Mutations in a minibinder against the methyltransferase PhcB

The target is the SAM-dependent methyltransferase PhcB from Betaproteobacteria: MMHTGISAPSPWVARWAHLLRPGARVLDLACGSGRHAAWLAARGHAVLAVDRDAEAIAGLPAGVTGRVADLEQGAWPLAGEAPFDAIVVTNYLHRPLWPHLAAALAPGGVWIYETFAAGNETVGKPSRPDFLLRPGELLEVARQYGLRVVAYEDGLVEVPKTAFMQRICAVREAAAGADAPAPARYRLDA

The starting binder has 94 residues: MDELLEKLIKFLDKNNYDYVIKVTKPITAAQYDYVYKSLRYDDDEDDDDWFDRESGGFKARLRKSKKGKKTRRFSSSEDGIYYSDGLESFEELE

Structure prediction before any mutation:
Amino acid sequence: MMHTGISAPSPWVARWAHLLRPGARVLDLACGSGRHAAWLAARGHAVLAVDRDAEAIAGLPAGVTGRVADLEQGAWPLAGEAPFDAIVVTNYLHRPLWPHLAAALAPGGVWIYETFAAGNETVGKPSRPDFLLRPGELLEVARQYGLRVVAYEDGLVEVPKTAFMQRICAVREAAAGADAPAPARYRLDA
Amino acid sequence: MDELLEKLIKFLDKNNYDYVIKVTKPITAAQYDYVYKSLRYDDDEDDDDWFDRESGGFKARLRKSKKGKKTRRFSSSEDGIYYSDGLESFEELE
């Protein structure tokens, strides 16, 4: 079945979406156009999409639950939500949110994060250090919150535009201790 | 005019941006997201300064408007150029 009228997700989100269980509960944080939310909802996931812009949220397709919230002011707006089986963040960095995102990720949950990194100031925007991941930063966040790293990239891309990007796919593994004697094995090619 | 460009223009008008946008083909959701999300990164910049956002066949020049909120309608031309009302000259496209 061709999906018509749904914008393509980032290649990184598309690559790791196979790790989500069927019908996963997904957070698309700072969703913008909602292209990831729409794409994931079309694949049968229950998506909550959050953005500060009410018009962006109003334009989401019917299969996506929208929430208007300013993630950078006030209390964490999703404190009352059940944990998510996946959290997707693209082209967005606000470091105070990391403890909240970690707490919002359910056991077995998949964390897919992609944004601009140090070096980008030489080729475009964003260029301020506040908006650029430091070398290895997503690895340190994953380690700090006990997430198993499945994939990580940190470097220069030229398509669709020249940018320095850092990307991670990590999992909060559900089984800890004696009931999980062997490490989980994740398919790297979908 | 495509739906994503209309959404972007509505956002810019609602948030008091002056703009000149040139497109050669319909913008993609990735291009929309780049411009839209990048405005967070420049919220601390001087409102007097024009800044550029460019990707593929899409170019936008933006600034926070100095004037108070007024009823605005975007203007367009057959050349794929869209601009906010009240700009003083076409030279701001350069």

The target site is mostly loops, including Ala30 to Ser33, Asn91, Tyr92 and Pro126, with charges from Arg35, Asp51, Arg52, Lys125 and Lys161. The binder's second helix lies across it. Every structure and binding outcome here is computed, and none has been measured.

How do F11M and D85G affect the starting design?

Prediction: The pair is computed to be favorable and is carried forward. Phe11, in the first helix, only grazes target Asp53, and neither Met11 nor either residue at 85 makes a lasting contact. Elsewhere, binder Arg40 gains a hydrogen bond to target Leu93 and binder Asp43 a salt bridge to target Arg128, so the benefit may be indirect.

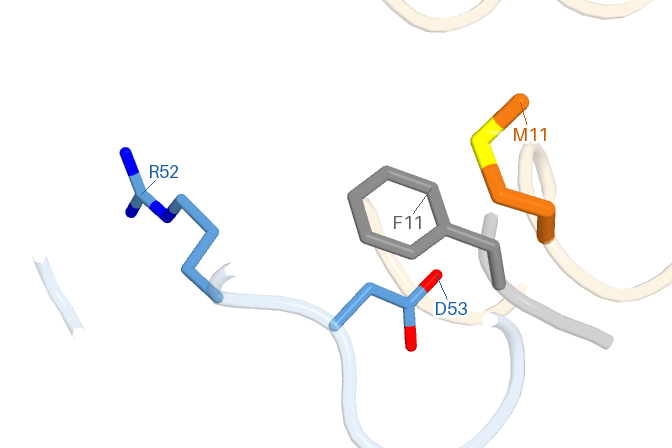
F11M near target Arg52 and Asp53, with the old side chain gray, the new one orange and target residues blue. These views use one predicted model apiece and draw its polar contacts as dashes; only those that persist from model to model count as bonds in the text.

What follows from adding A29L and D43I?

Prediction: The calculation sees little difference, so neither is kept. Leu29 retains alanine's contact with target Arg35 and also reaches Ser7. In a binder loop, Ile43 trades the salt bridge to target Arg128 for packing against Pro126 and Phe131. Gains and losses may cancel.

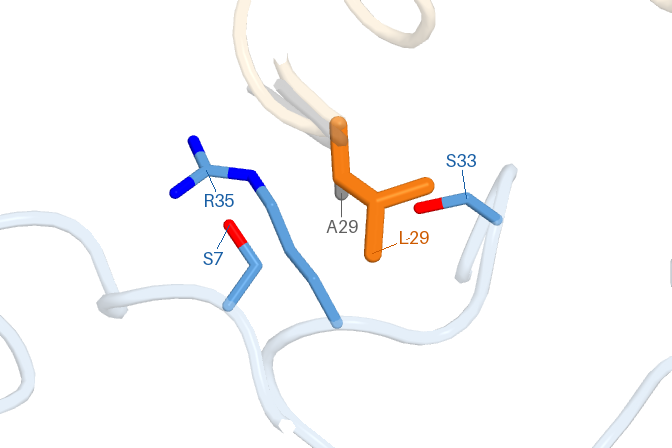
A29L beside target Ser7, Ser33 and Arg35.

How do A29S and Y41E fare?

Prediction: They are strongly disfavored by the calculation. Ser29 adds a hydrogen bond to target Ser7. Glu41, also in the second helix, still meets target Pro126 and Phe131 but loses tyrosine's contact with Phe116. A charge probably suits this nonpolar patch poorly, though neither mutation is tested alone.

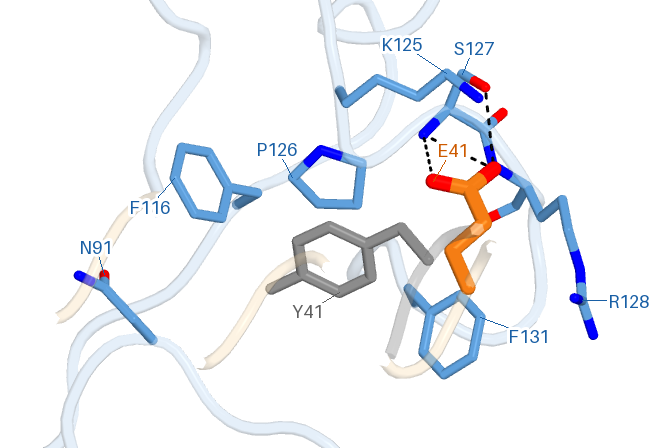
Y41E among target Phe116, Pro126, Arg128 and Phe131.

What about A29D with A30D?

Prediction: This variant is much less likely to bind, by the model. Where two alanines lay by target Arg35, Asp30 now forms a salt bridge, and Asp29 hydrogen-bonds to target Ser7 and Ser33. The binder's Asp43 salt bridge is lost. Stripping water from two carboxylates may cost more than the new bonds repay.

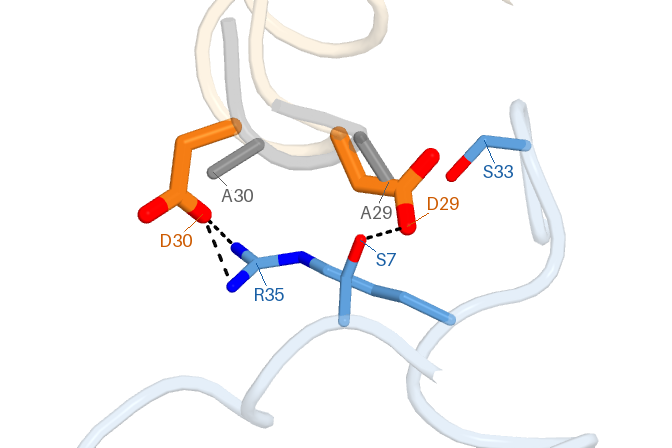
A29D and A30D beside target Ser7, Ser33 and Arg35.

What happens with K37I and R40N?

Prediction: The change is computed to be highly unfavorable, with no reliable placement of the binder. Lys37 hydrogen-bonds to target Ala30 and Thr90, which an isoleucine side chain cannot do. Asn40 lacks the charge behind Arg40's salt bridge to target Glu72. Either loss could contribute.

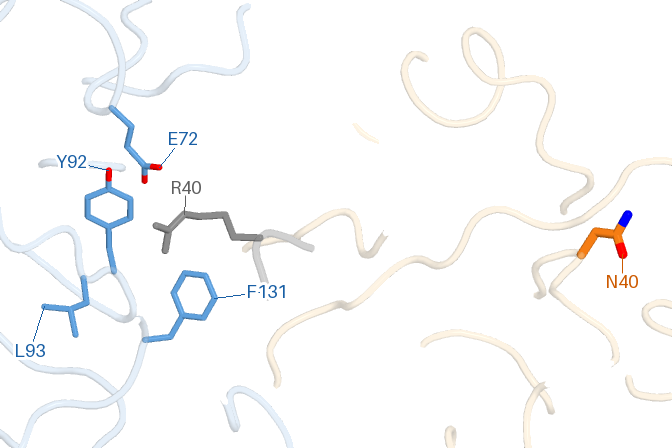
R40N laid onto the earlier pose, with target Glu72, Tyr92, Leu93 and Phe131.

How does R40M with D42S compare?

Prediction: It is favored by the calculation and becomes the best design so far. The binder shifts, and Met40 gives up arginine's bonds to target Glu72 and Leu93 for packing and a backbone hydrogen bond with Arg52. Ser42 meets target Phe131, where Asp42 had no stable partner. Binder Tyr41 moves to target Ala30 and Asp51, hydrogen-bonding to the latter. This reseating may explain the gain.

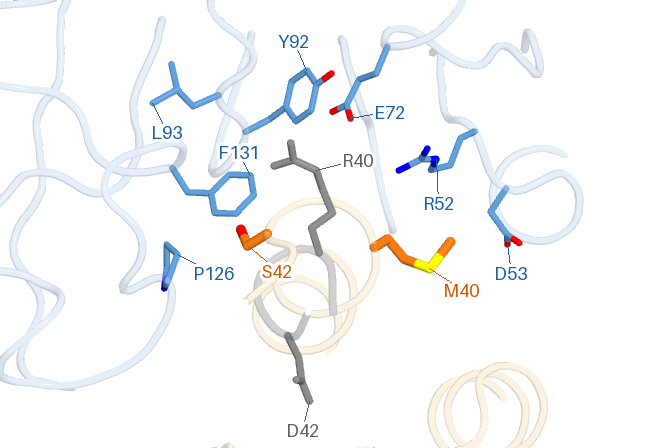
R40M and D42S with target Arg52, Glu72, Tyr92 and Phe131.

What do D33N and R53W do?

Prediction: They make binding less likely, by the model. Asn33 keeps aspartate's hydrogen bonds to target Ser33 but, being neutral, loses the salt bridge to Arg35. Trp53, on the binder's second strand, adds packing against target Pro160 and Lys161, apparently too little to compensate.

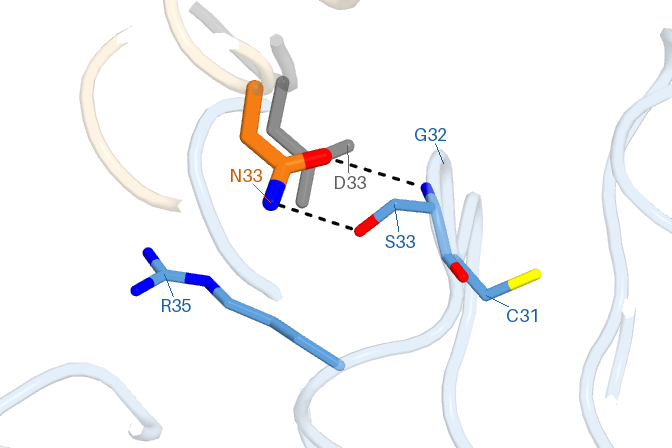
D33N beside target Gly32, Ser33 and Arg35.

Where does Y32Q with E54Y rank?

Prediction: The calculation disfavors it heavily. Tyr32 rests against target Ser33, which Gln32 hardly reaches, while binder position 54 only brushes target Lys161 either way. Binder Ala29, Asp33 and Tyr36 also lose packing despite new hydrogen bonds elsewhere, suggesting that the Tyr32 ring helps seat the helix.

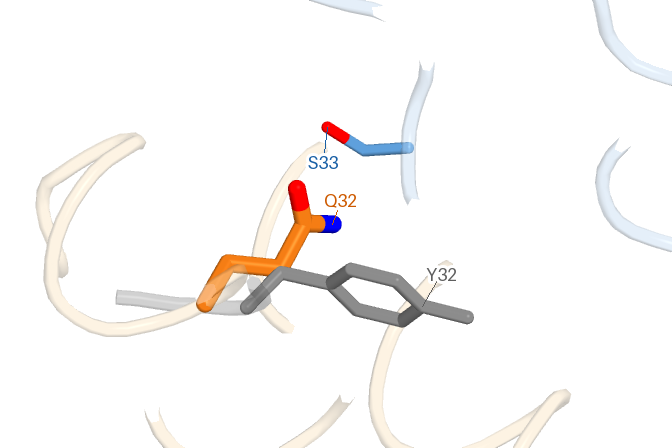
Y32Q beside target Ser33.

What is the effect of A30E and E45D?

Prediction: The pair is computed to be about neutral and is not kept. Glu30 lies against target Arg35 more fully than alanine does, but forms no salt bridge. Either acid at binder loop position 45 merely skims target Arg128.

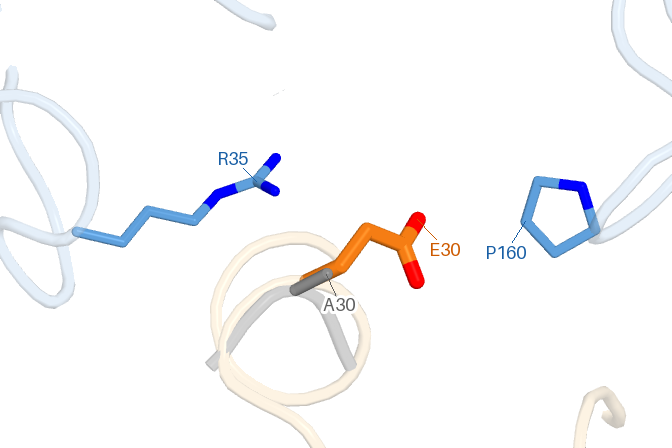
A30E near target Arg35 and Pro160.

And A30W with F51H?

Prediction: Binding is about as likely as before, by the model, and neither is adopted. Trp30 spreads over target Arg35, Pro160 and Lys161, while His51 loses phenylalanine's faint contact with target Lys125. Binder position 30 seems to have room for bulk without needing it.

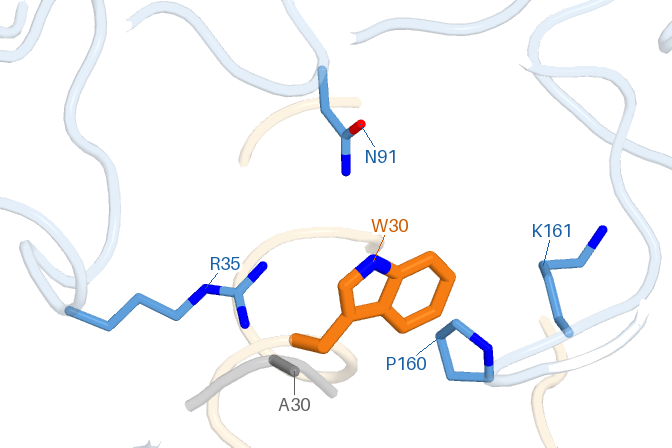
A30W among target Arg35, Pro160 and Lys161.

What comes of E45D and W50F?

Prediction: The calculation has no clear preference, so the best design so far stands. These binder loop positions lose only glancing contacts with target Arg128 and Lys125, which probably contribute little.

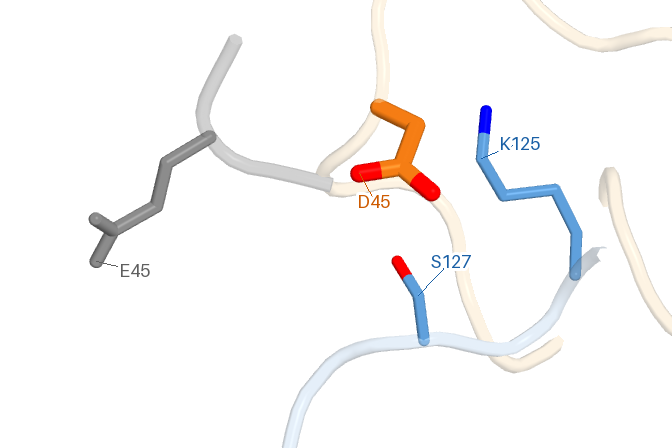
E45D near target Lys125 and Ser127, with the old binder laid onto the new pose.

How do Y41F and S42F perform?

Prediction: They are computed to be unfavorable. Lacking the hydroxyl, Phe41 loses tyrosine's hydrogen bonds to target Asp51 and Arg52 and moves to Pro126 and Phe131. Phe42 loses serine's contact with target Phe131. The hydroxyl plausibly holds the ring in place, although S42F may share the cost.

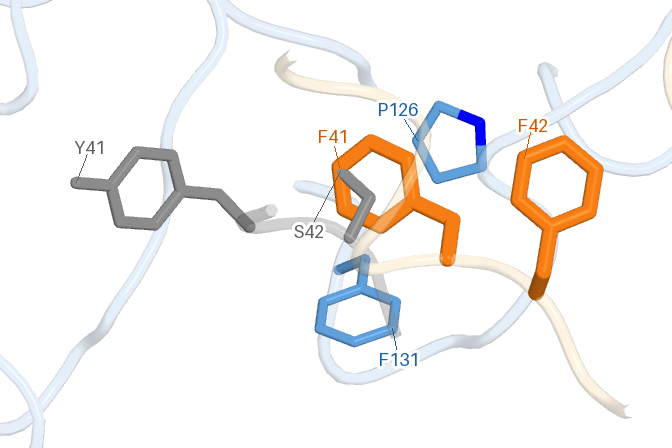
Y41F and S42F near target Pro126 and Phe131, with the old binder laid onto the new pose.

What if D33W is paired with S42Y?

Prediction: By the model, binding becomes far less likely. Trp33 lies against target Gly32 and Ser33 without aspartate's bonds to Ser33 and Arg35. Tyr42 finds new hydrogen bonds to target Asn91, Tyr92 and Thr115, but the binder shifts and its Lys37 loses a bond to target Thr90. The larger rings may displace the helix from its polar anchors.

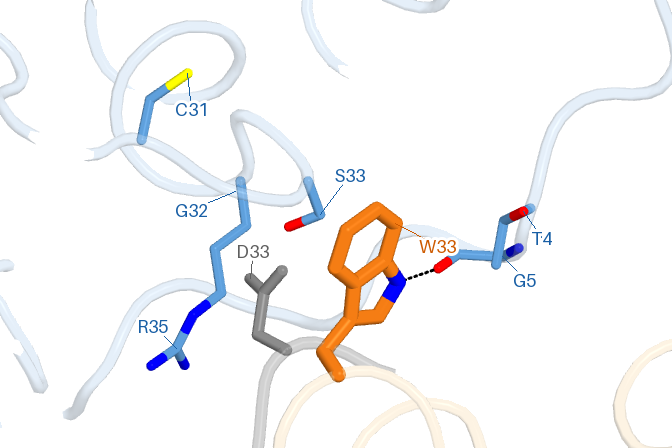
D33W among target Gly5, Gly32, Ser33 and Arg35.

How does the design respond to K14D and Y41W?

Prediction: This variant is strongly disfavored by the calculation, and its position on the target is uncertain. Tryptophan may not fit where Tyr41 sits among target Ala30, Asp51, Arg52 and Tyr92. Asp14 would also put a negative charge near target Asp53 and Glu55, which Lys14 grazes.

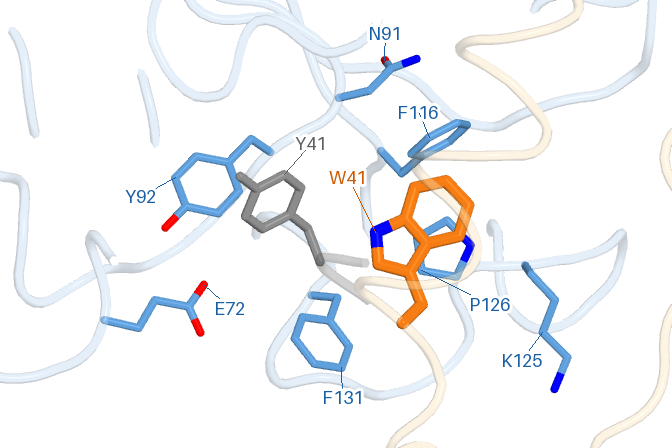
Y41W laid onto the earlier pose, with target Asn91, Tyr92, Phe116 and Phe131.

What results from K37I with D49F?

Prediction: The pair is computed to be very unfavorable, and no dependable complex emerges. Binder Asp49 only brushes target Lys125, whereas Lys37 bonds to the target backbone at Ala30 and Thr90. Both variants containing K37I fare badly, which points to the lysine without isolating it.

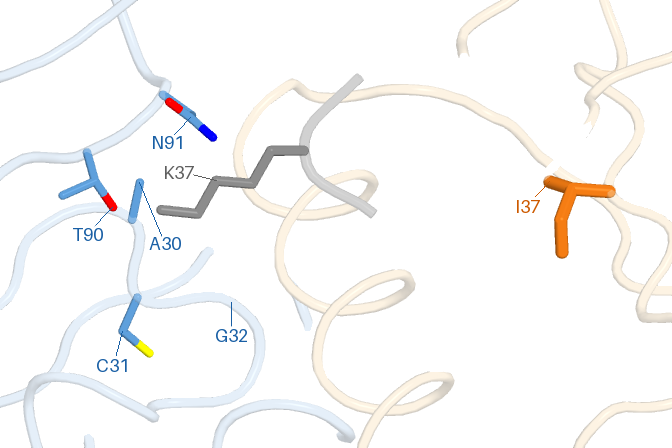
K37I laid onto the earlier pose, with target Ala30, Thr90 and Asn91.

What about M11F with R53F?

Prediction: The variant is more likely to bind, by the model, and both mutations are kept. Phe53 packs against target Lys161, which Arg53 scarcely met, perhaps replacing like-charge repulsion with nonpolar contact. The restored Phe11 only grazes target Asp53, but binder Lys10 gains a salt bridge to target Glu55, and binder Ala30 meets target Pro160. Either mutation could be responsible.

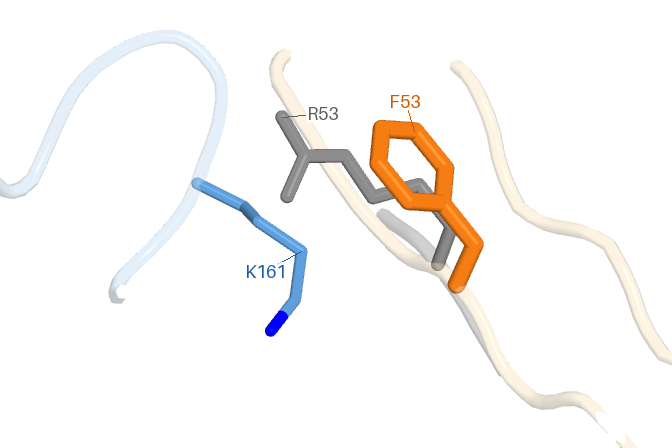
R53F beside target Lys161.

This variant is the best overall, carrying R40M, D42S, R53F and D85G, and the calculation strongly favors it over the start: MDELLEKLIKFLDKNNYDYVIKVTKPITAAQYDYVYKSLMYSDDEDDDDWFDFESGGFKARLRKSKKGKKTRRFSSSEDGIYYSGGLESFEELE

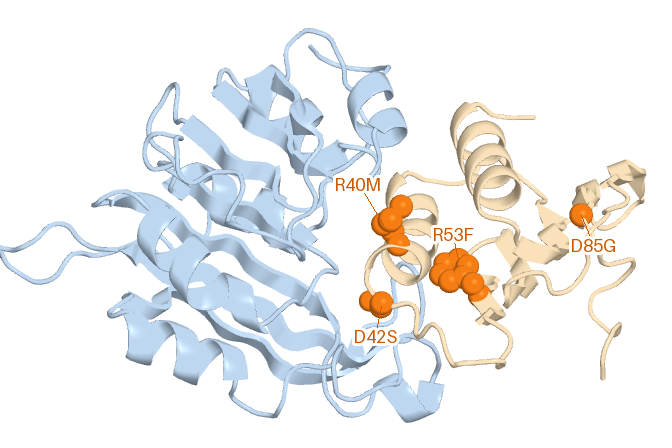
The final complex, with the target pale blue, the binder pale orange and side chains that differ from the start as orange spheres.

The predictions favor a binder whose second helix carries the interface. It offers Asp33 to target Ser33 and Arg35, Lys37 to the target backbone at Ala30 and Thr90, the hydroxyls of Tyr36 and Tyr41 to target Asp51, and the Tyr32 ring to target Ser33. Around this core they favor flexible, nonpolar Met40 together with small Ser42, and Phe53 against target Lys161 in combination with Phe11.

Binder positions 30, 45, 50 and 51 appear to tolerate some variation. Although every mutation is judged in a pair, the predictions argue against aspartates at both 29 and 30, removing the ring at 32 or the charge at 33 or 37, and replacing Tyr41, even with another aromatic residue.